User: A tyrosine sits among lysines and leucines on a helical face of RaiA, a ribosome-associated translation inhibitor from Candidatus Saccharibacteria. Here are that target and a nanobody against it, both numbered sequentially.

Target: MIKTIQIDGVHTKLNKDLELYVHKKIGTLDRFTSRKSRESVKADVKLKEAKGKDKSKRFTCEVIVRLPKERITVHEKASSFLEAIDLSEDKLKTRLKKYKEKHGDPKLHRRIINRLKNSR

Starting nanobody: EVQLVESGGGTVQPGGSLRLSCEVSGTISSSYVMGWDRQAPGKQRELVATILSSGSTSYADSVKGRFAISRDKDKNTVYLEMNNLKPEDTAVYYCDVVQRVGSSGPYESSWGQGTQVTVSS

Predicted complex (target, then binder):
Amino acid sequence: MIKTIQIDGVHTKLNKDLELYVHKKIGTLDRFTSRKSRESVKADVKLKEAKGKDKSKRFTCEVIVRLPKERITVHEKASSFLEAIDLSEDKLKTRLKKYKEKHGDPKLHRRIINRLKNSR
Amino acid sequence: EVQLVESGGGTVQPGGSLRLSCEVSGTISSSYVMGWDRQAPGKQRELVATILSSGSTSYADSVKGRFAISRDKDKNTVYLEMNNLKPEDTAVYYCDVVQRVGSSGPYESSWGQGTQVTVSS
Repeated sequence: MIKTIQIDGVHTKLNKDLELYVHKKIGTLDRFTSRKSRESVKADVKLKEAKGKDKSKRFTCEVIVRLPKERITVHEKASSFLEAIDLSEDKLKTRLKKYKEKHGDPKLHRRIINRLKNSR
Repeated sequence: EVQLVESGGGTVQPGGSLRLSCEVSGTISSSYVMGWDRQAPGKQRELVATILSSGSTSYADSVKGRFAISRDKDKNTVYLEMNNLKPEDTAVYYCDVVQRVGSSGPYESSWGQGTQVTVSS
């Protein structure tokens, strides 16, 4: 799991279930990074609740994922925090895969070797 | 410490159904997130279904309307009902739990060993 995640509520109070859901959905995204990036991945999550009448966009999830060579930002709005987090996860998976391809992963080059002990 | 044991996998024809079970033992907090992930050969692990301790659920788009996650709190068991199975549902299915250790400890993720589901024509 991503070891450093900061979760902040904006115009809303966080509860235990919501924090756990962020750790489940966002905190497990390190599996889409290279092993060298995995130890340094950090995430900042902001959960915002709008007070307007439009319930379909009332809840926002903003995620900033900090990686060695760049950071990835996604913003998603939905009718619930759970949905907004789900949408953010989907976009982050795609963006993390592109980051891995763009910056190269020499571990794939090493004959897909398990010698480097990926399971710590 | 939490231990997870999946069961109920097997081989079925397209359109068939299976019910996966995940028995959870050890110390579980009053607030947790449980779910099912899957990993097909040559593919990355993906989230399939999630259930909160409150009973709220979430599903991947590829399984909405076909899969249902549920929980039996008396047995500490989580289920995944899989209906109208397709060849692309072939994977190893893993049960997992995310919880906070104590009131101020780290967040912890635990997985079972997985159960194979094969859908073949």

Advisor: That tyrosine is the target's Y21. All structures and outcomes here are computed predictions, and none comes from an experiment. Each round modifies the incumbent, the best binder so far.

User: What comes of V to D at position 33 with Y to P at position 107? In the binder, V33 rests on the target's L20 and K24, while Y107 contacts L20 and H23 and hydrogen-bonds to E19.

Advisor: The pair is a far poorer predicted binder, with no reliable pose. A charge beside L20 or a proline constraining CDR3 could be responsible.

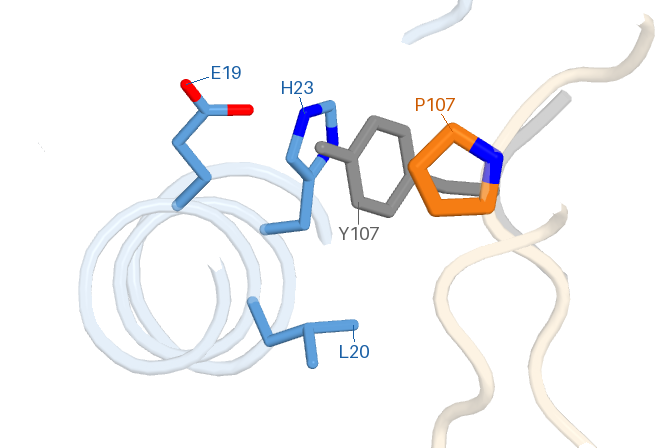
Y to P at position 107, overlaid on the incumbent's pose near target E19, L20 and H23, with the old side chain gray, the new orange and the target blue. Here and below, any dashes link polar atoms that lie close in one sampled model; the text goes by what most predictions agree on, which may be fewer bonds.

User: And L to E at position 52 with V to G at position 98? L52, in CDR2, lies against the target's Y21 and L82, and V98, in CDR3, against its K24.

Advisor: The predicted effect is strongly negative, and the model cannot place the binder confidently. Both replacements remove hydrophobic surface, so either may contribute.

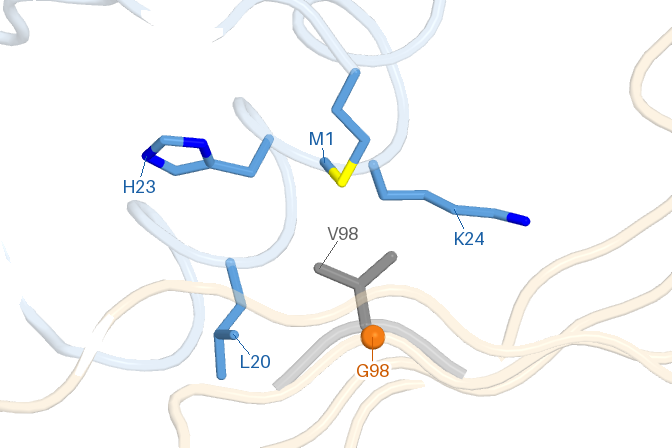
V to G at position 98, overlaid on the incumbent's pose near target M1, L20, H23 and K24.

User: What about L to R at position 52 alone, at that same Y21 and L82 patch?

Advisor: It ranks far worse, without a dependable pose. Both charges have now fared badly here, though only arginine in isolation, suggesting that the patch prefers a nonpolar partner.

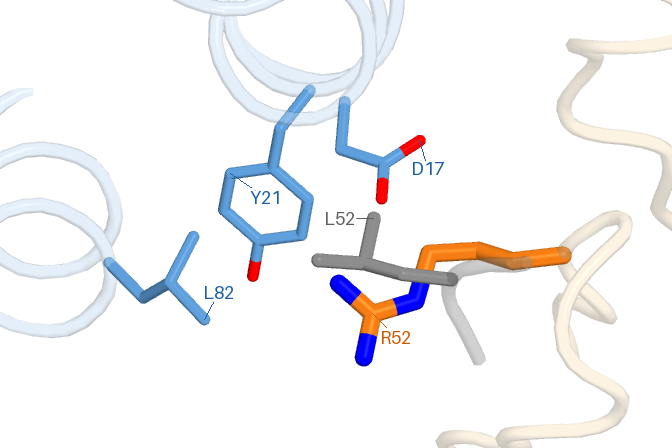
L to R at position 52, with target D17, Y21 and L82.

User: Take S to W at position 31 and T to D at position 50. The serine touches the target's K16, and the threonine its Y21.

Advisor: Together they are predicted to destabilize the complex greatly, leaving its geometry uncertain. Tryptophan may be too large, or aspartate costly to bury against an aromatic ring.

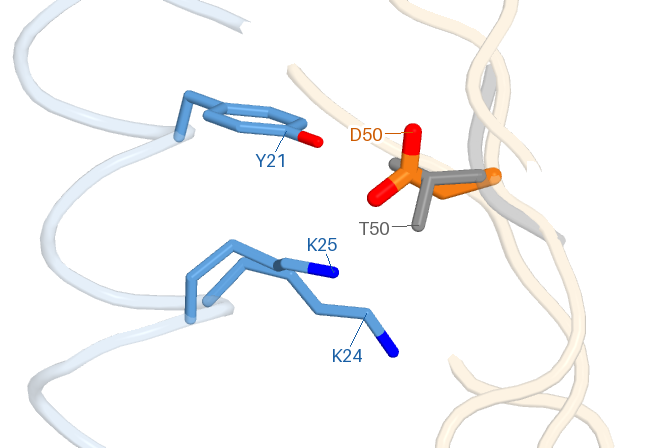
T to D at position 50, overlaid on the incumbent's pose near target Y21, K24 and K25.

User: How about S to D at position 31, beside the target's K16, with G to W at position 35, which has no lasting target contact?

Advisor: This is computed to be unfavorable, and no clear pose emerges. Aspartate could in principle pair with K16, but tryptophan may crowd the nanobody's own fold, and the effects cannot be separated.

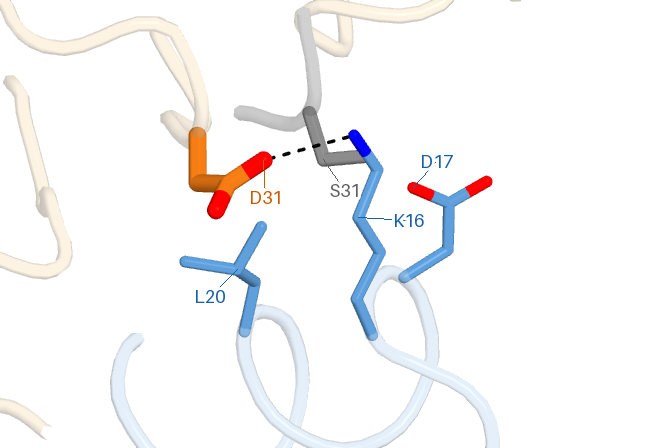
S to D at position 31, with target K16, D17 and L20.

User: What does Y to N at position 107 do to the tyrosine's hold on the target's E19, L20 and H23?

Advisor: The ranking is essentially unchanged, so the incumbent stays. Asparagine keeps only L20. Elsewhere, CDR2 gains contacts with the target's D17, while the framework loses both attractive and repulsive ones. The ring seems dispensable.

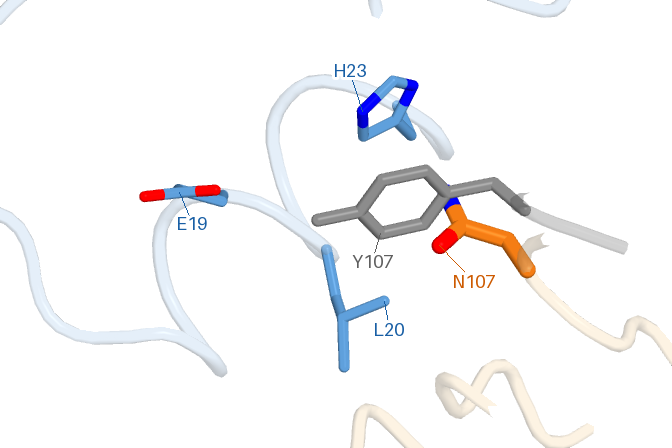
Y to N at position 107, with target E19, L20 and H23.

User: And D to S at position 96, where the aspartate forms a salt bridge with the target's K24?

Advisor: That variant is a poorer predicted binder, with no trustworthy pose. Serine is short and neutral, so the lost charge pairing is the likely cause.

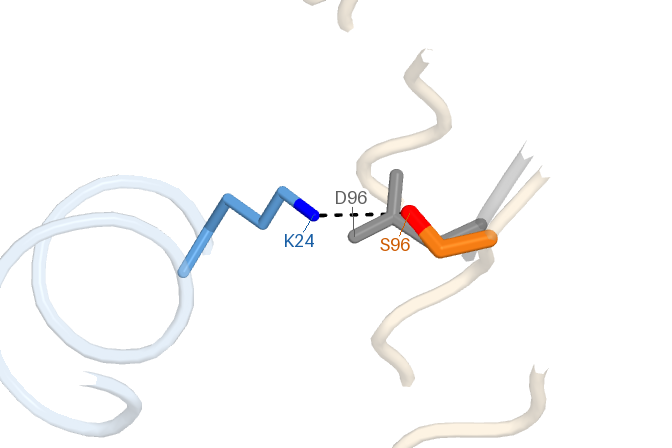
D to S at position 96, with target K24.

User: What about R to F at position 100? This CDR3 arginine only grazes the target's E19 and L20.

Advisor: The replacement is predicted to stabilize the complex and enters the incumbent. Phenylalanine settles against K16, E19 and L20, probably covering the leucine and the carbon stems of its charged neighbors. CDR2 also gains contacts with the target's D17, though the binder's D37 loses a salt bridge to the target's R31.

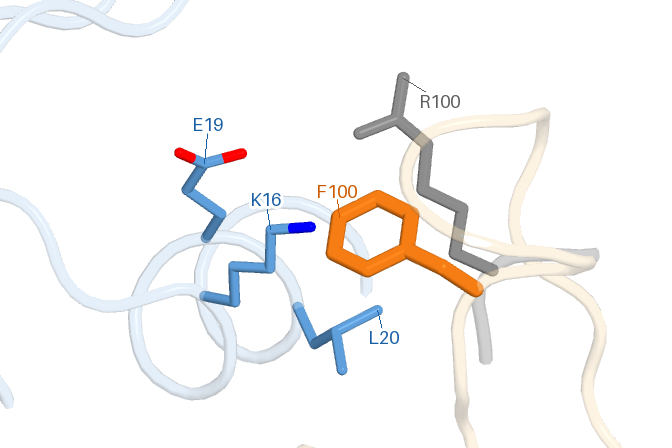
R to F at position 100, with target K16, E19 and L20.

User: Consider V to I at position 33 with T to Y at position 50. V33 now touches the target's L20 and Y21, and T50 its Y21.

Advisor: The combination ranks far worse and cannot be placed with confidence. Enlarging two side chains next to Y21 may overfill the space.

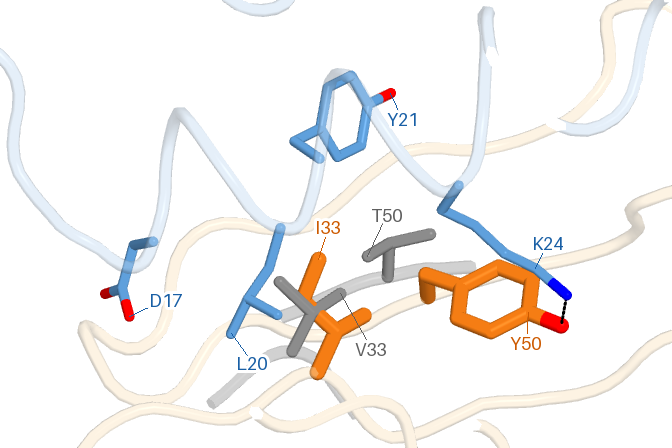
V to I at position 33 and T to Y at position 50, with target D17, L20, Y21 and K24.

User: And F to L at position 100, where the ring covers the target's K16, E19 and L20?

Advisor: The predicted effect is sharply negative, with no settled pose. Leucine may cover too little in this design, although that hardly explains so large a drop.

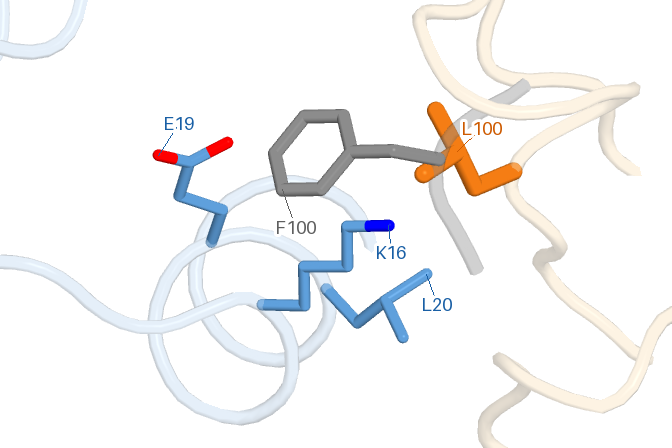
F to L at position 100, with target K16, E19 and L20.

User: What follows from S to R at position 58 and V to W at position 98? S58 hydrogen-bonds to the target's Y21 and D86, and V98 now just brushes its L20 and K24.

Advisor: The result is a better predicted binder, and both replacements carry forward. R58 trades the hydrogen bonds for a salt bridge with D86 and lies along L82 and E83. W98 spreads across the target's M1, H23, K24 and T28. Charge pairing and broader packing are both plausible gains, but neither is tested alone.

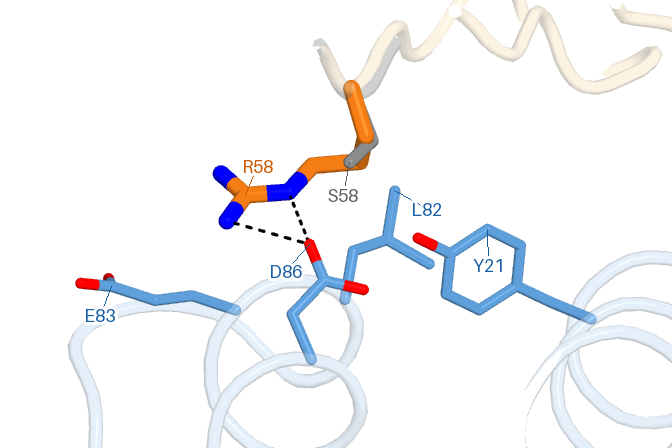
S to R at position 58, with target Y21, L82, E83 and D86.

User: How about L to F at position 52 and S to L at position 56? L52 contacts the target's D17, Y21 and L82, while S56 scarcely reaches L82.

Advisor: They are computed to be unfavorable. F52 keeps the same partners and L56 leans on L82, but the binder's S54 loses a hydrogen bond to D17 and its V33 leaves Y21. The added bulk may displace CDR2.

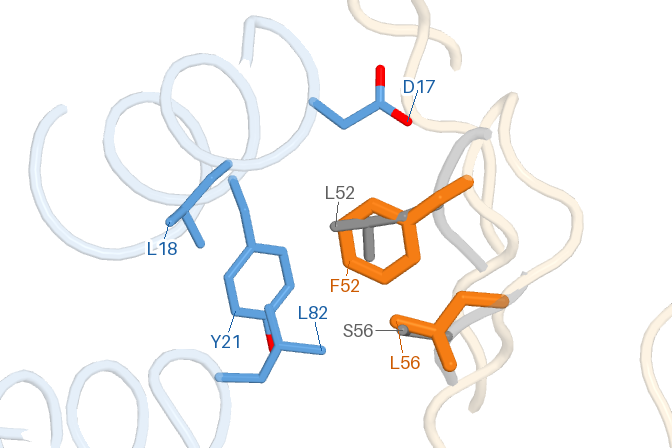
L to F at position 52 and S to L at position 56, with target D17, L18, Y21 and L82.

User: Suppose F to L at position 100 comes with Y to P at position 107. F100 meets the target's K16, E19 and L20, and Y107 now meets its M1, L20 and H23.

Advisor: The predicted effect is about neutral, and the incumbent remains. L100 keeps K16 and L20, and P107 keeps M1 and H23. Both appeared in far poorer predicted binders earlier, so context matters. Perhaps R58 and W98 now hold the interface steady.

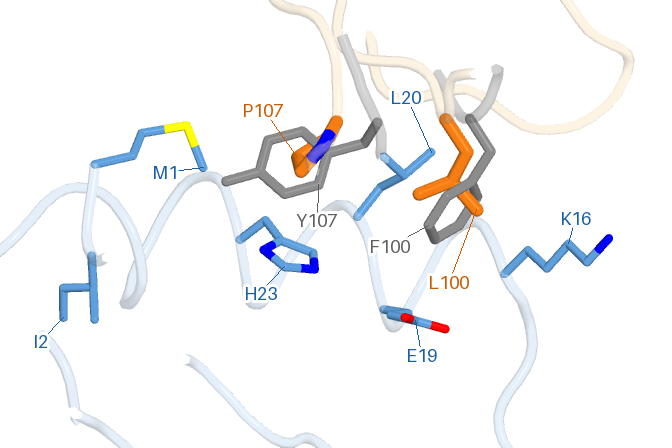
F to L at position 100 and Y to P at position 107, with target M1, I2, K16, E19, L20 and H23.

User: And S to H at position 53, which hydrogen-bonds to the target's D17, with F to V at position 100, over its K16, E19 and L20?

Advisor: This pair ranks worse. H53 makes a backbone hydrogen bond with D17, and V100 reaches only L20. Weaker bonding or reduced coverage could explain it, despite the binder's T50 gaining a hydrogen bond to the target's K24.

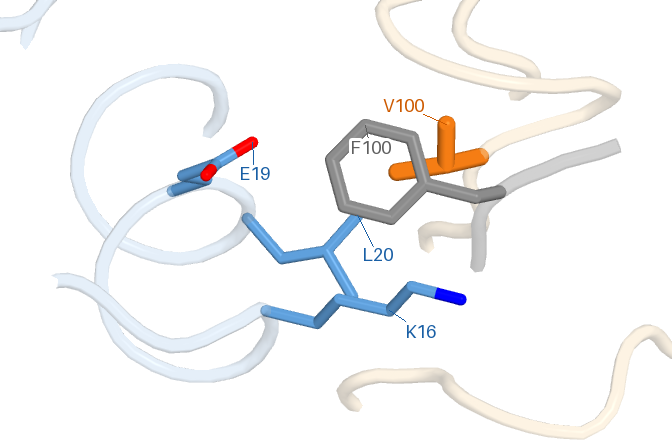
F to V at position 100, with target K16, E19 and L20.

User: What if that serine facing the target's D17 changes alone, S to R at position 53?

Advisor: Predicted binding stays about level, so it is not kept. R53 forms a salt bridge with D17, but the binder's L52 and S54 lose contacts with that aspartate, which may cancel the benefit.

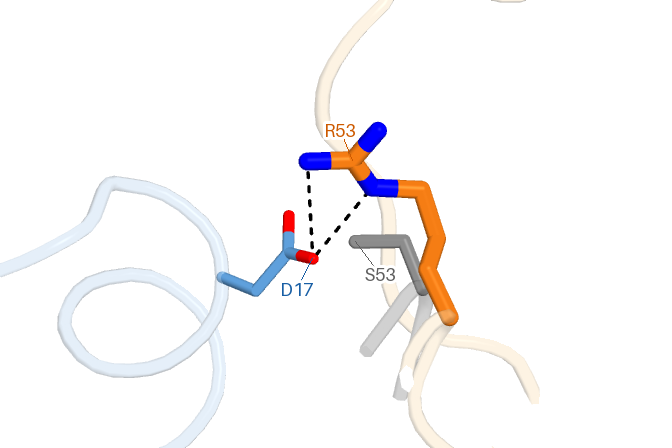
S to R at position 53, with target D17.

User: Take S to A at position 31, S to L at position 56 and F to R at position 100. On the target, S31 touches K16, S56 skims L82, and F100 covers K16, E19 and L20.

Advisor: The trio is predicted to stabilize the complex and becomes the incumbent. A31 contacts K16 and D17, while L56 hardly meets L82 and R100 hardly meets L20. The binder's W98 gains packing against L20 and a hydrogen bond to its backbone, perhaps making the phenylalanine unnecessary. No single replacement can take the credit.

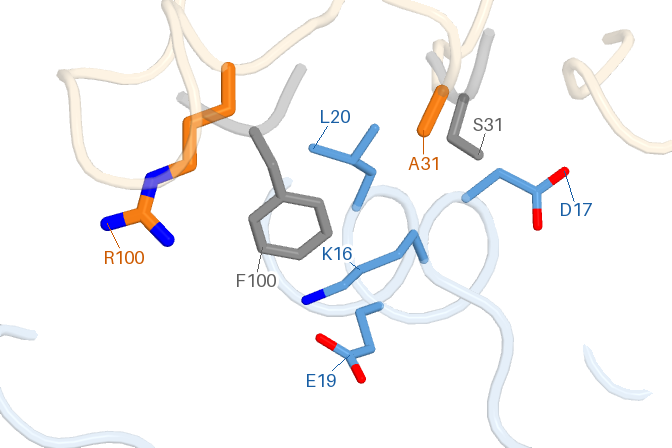
S to A at position 31 and F to R at position 100, with target K16, D17, E19 and L20.

User: Which design comes out best overall?

Advisor: That one, a far better predicted binder than the start, with a confidently modelled interface. It carries A31, L56, R58 and W98, with position 100 back to arginine.

Final nanobody: EVQLVESGGGTVQPGGSLRLSCEVSGTISSAYVMGWDRQAPGKQRELVATILSSGLTRYADSVKGRFAISRDKDKNTVYLEMNNLKPEDTAVYYCDVWQRVGSSGPYESSWGQGTQVTVSS

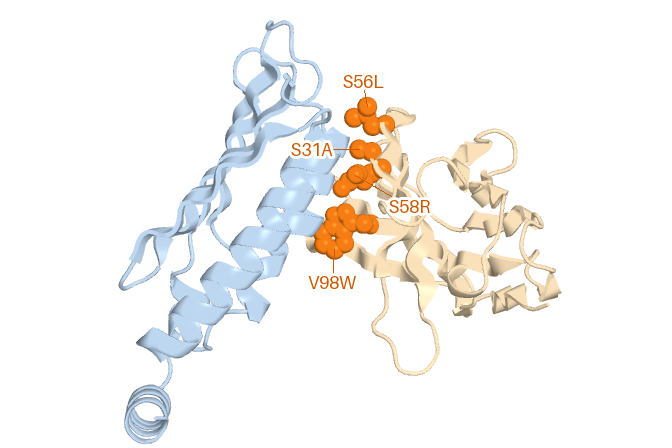
The final complex, with the target pale blue, the binder pale orange and side chains that differ from the start as orange spheres.

User: What does this target want from a binder?

Advisor: The predictions favor modest side chains around the target's L20, Y21 and L82, supplied by the binder's V33, T50 and L52. They favor opposite charges at two points, binder D96 against target K24 and binder R58 against target D86. A broad aromatic at position 98 appears to suit the target's M1, L20, H23 and K24. Near the target's K16 and D17, the best design uses alanine at position 31 and hydrogen-bonding serines at 53 and 54.

Position 107 can tolerate smaller residues, and the preference at 100 depends on its surroundings. The predictions argue against arginine at 52 and against losing the acid at 96. Acids or extra bulk at 33, 50 and 52 also look risky, though that evidence comes only from paired replacements.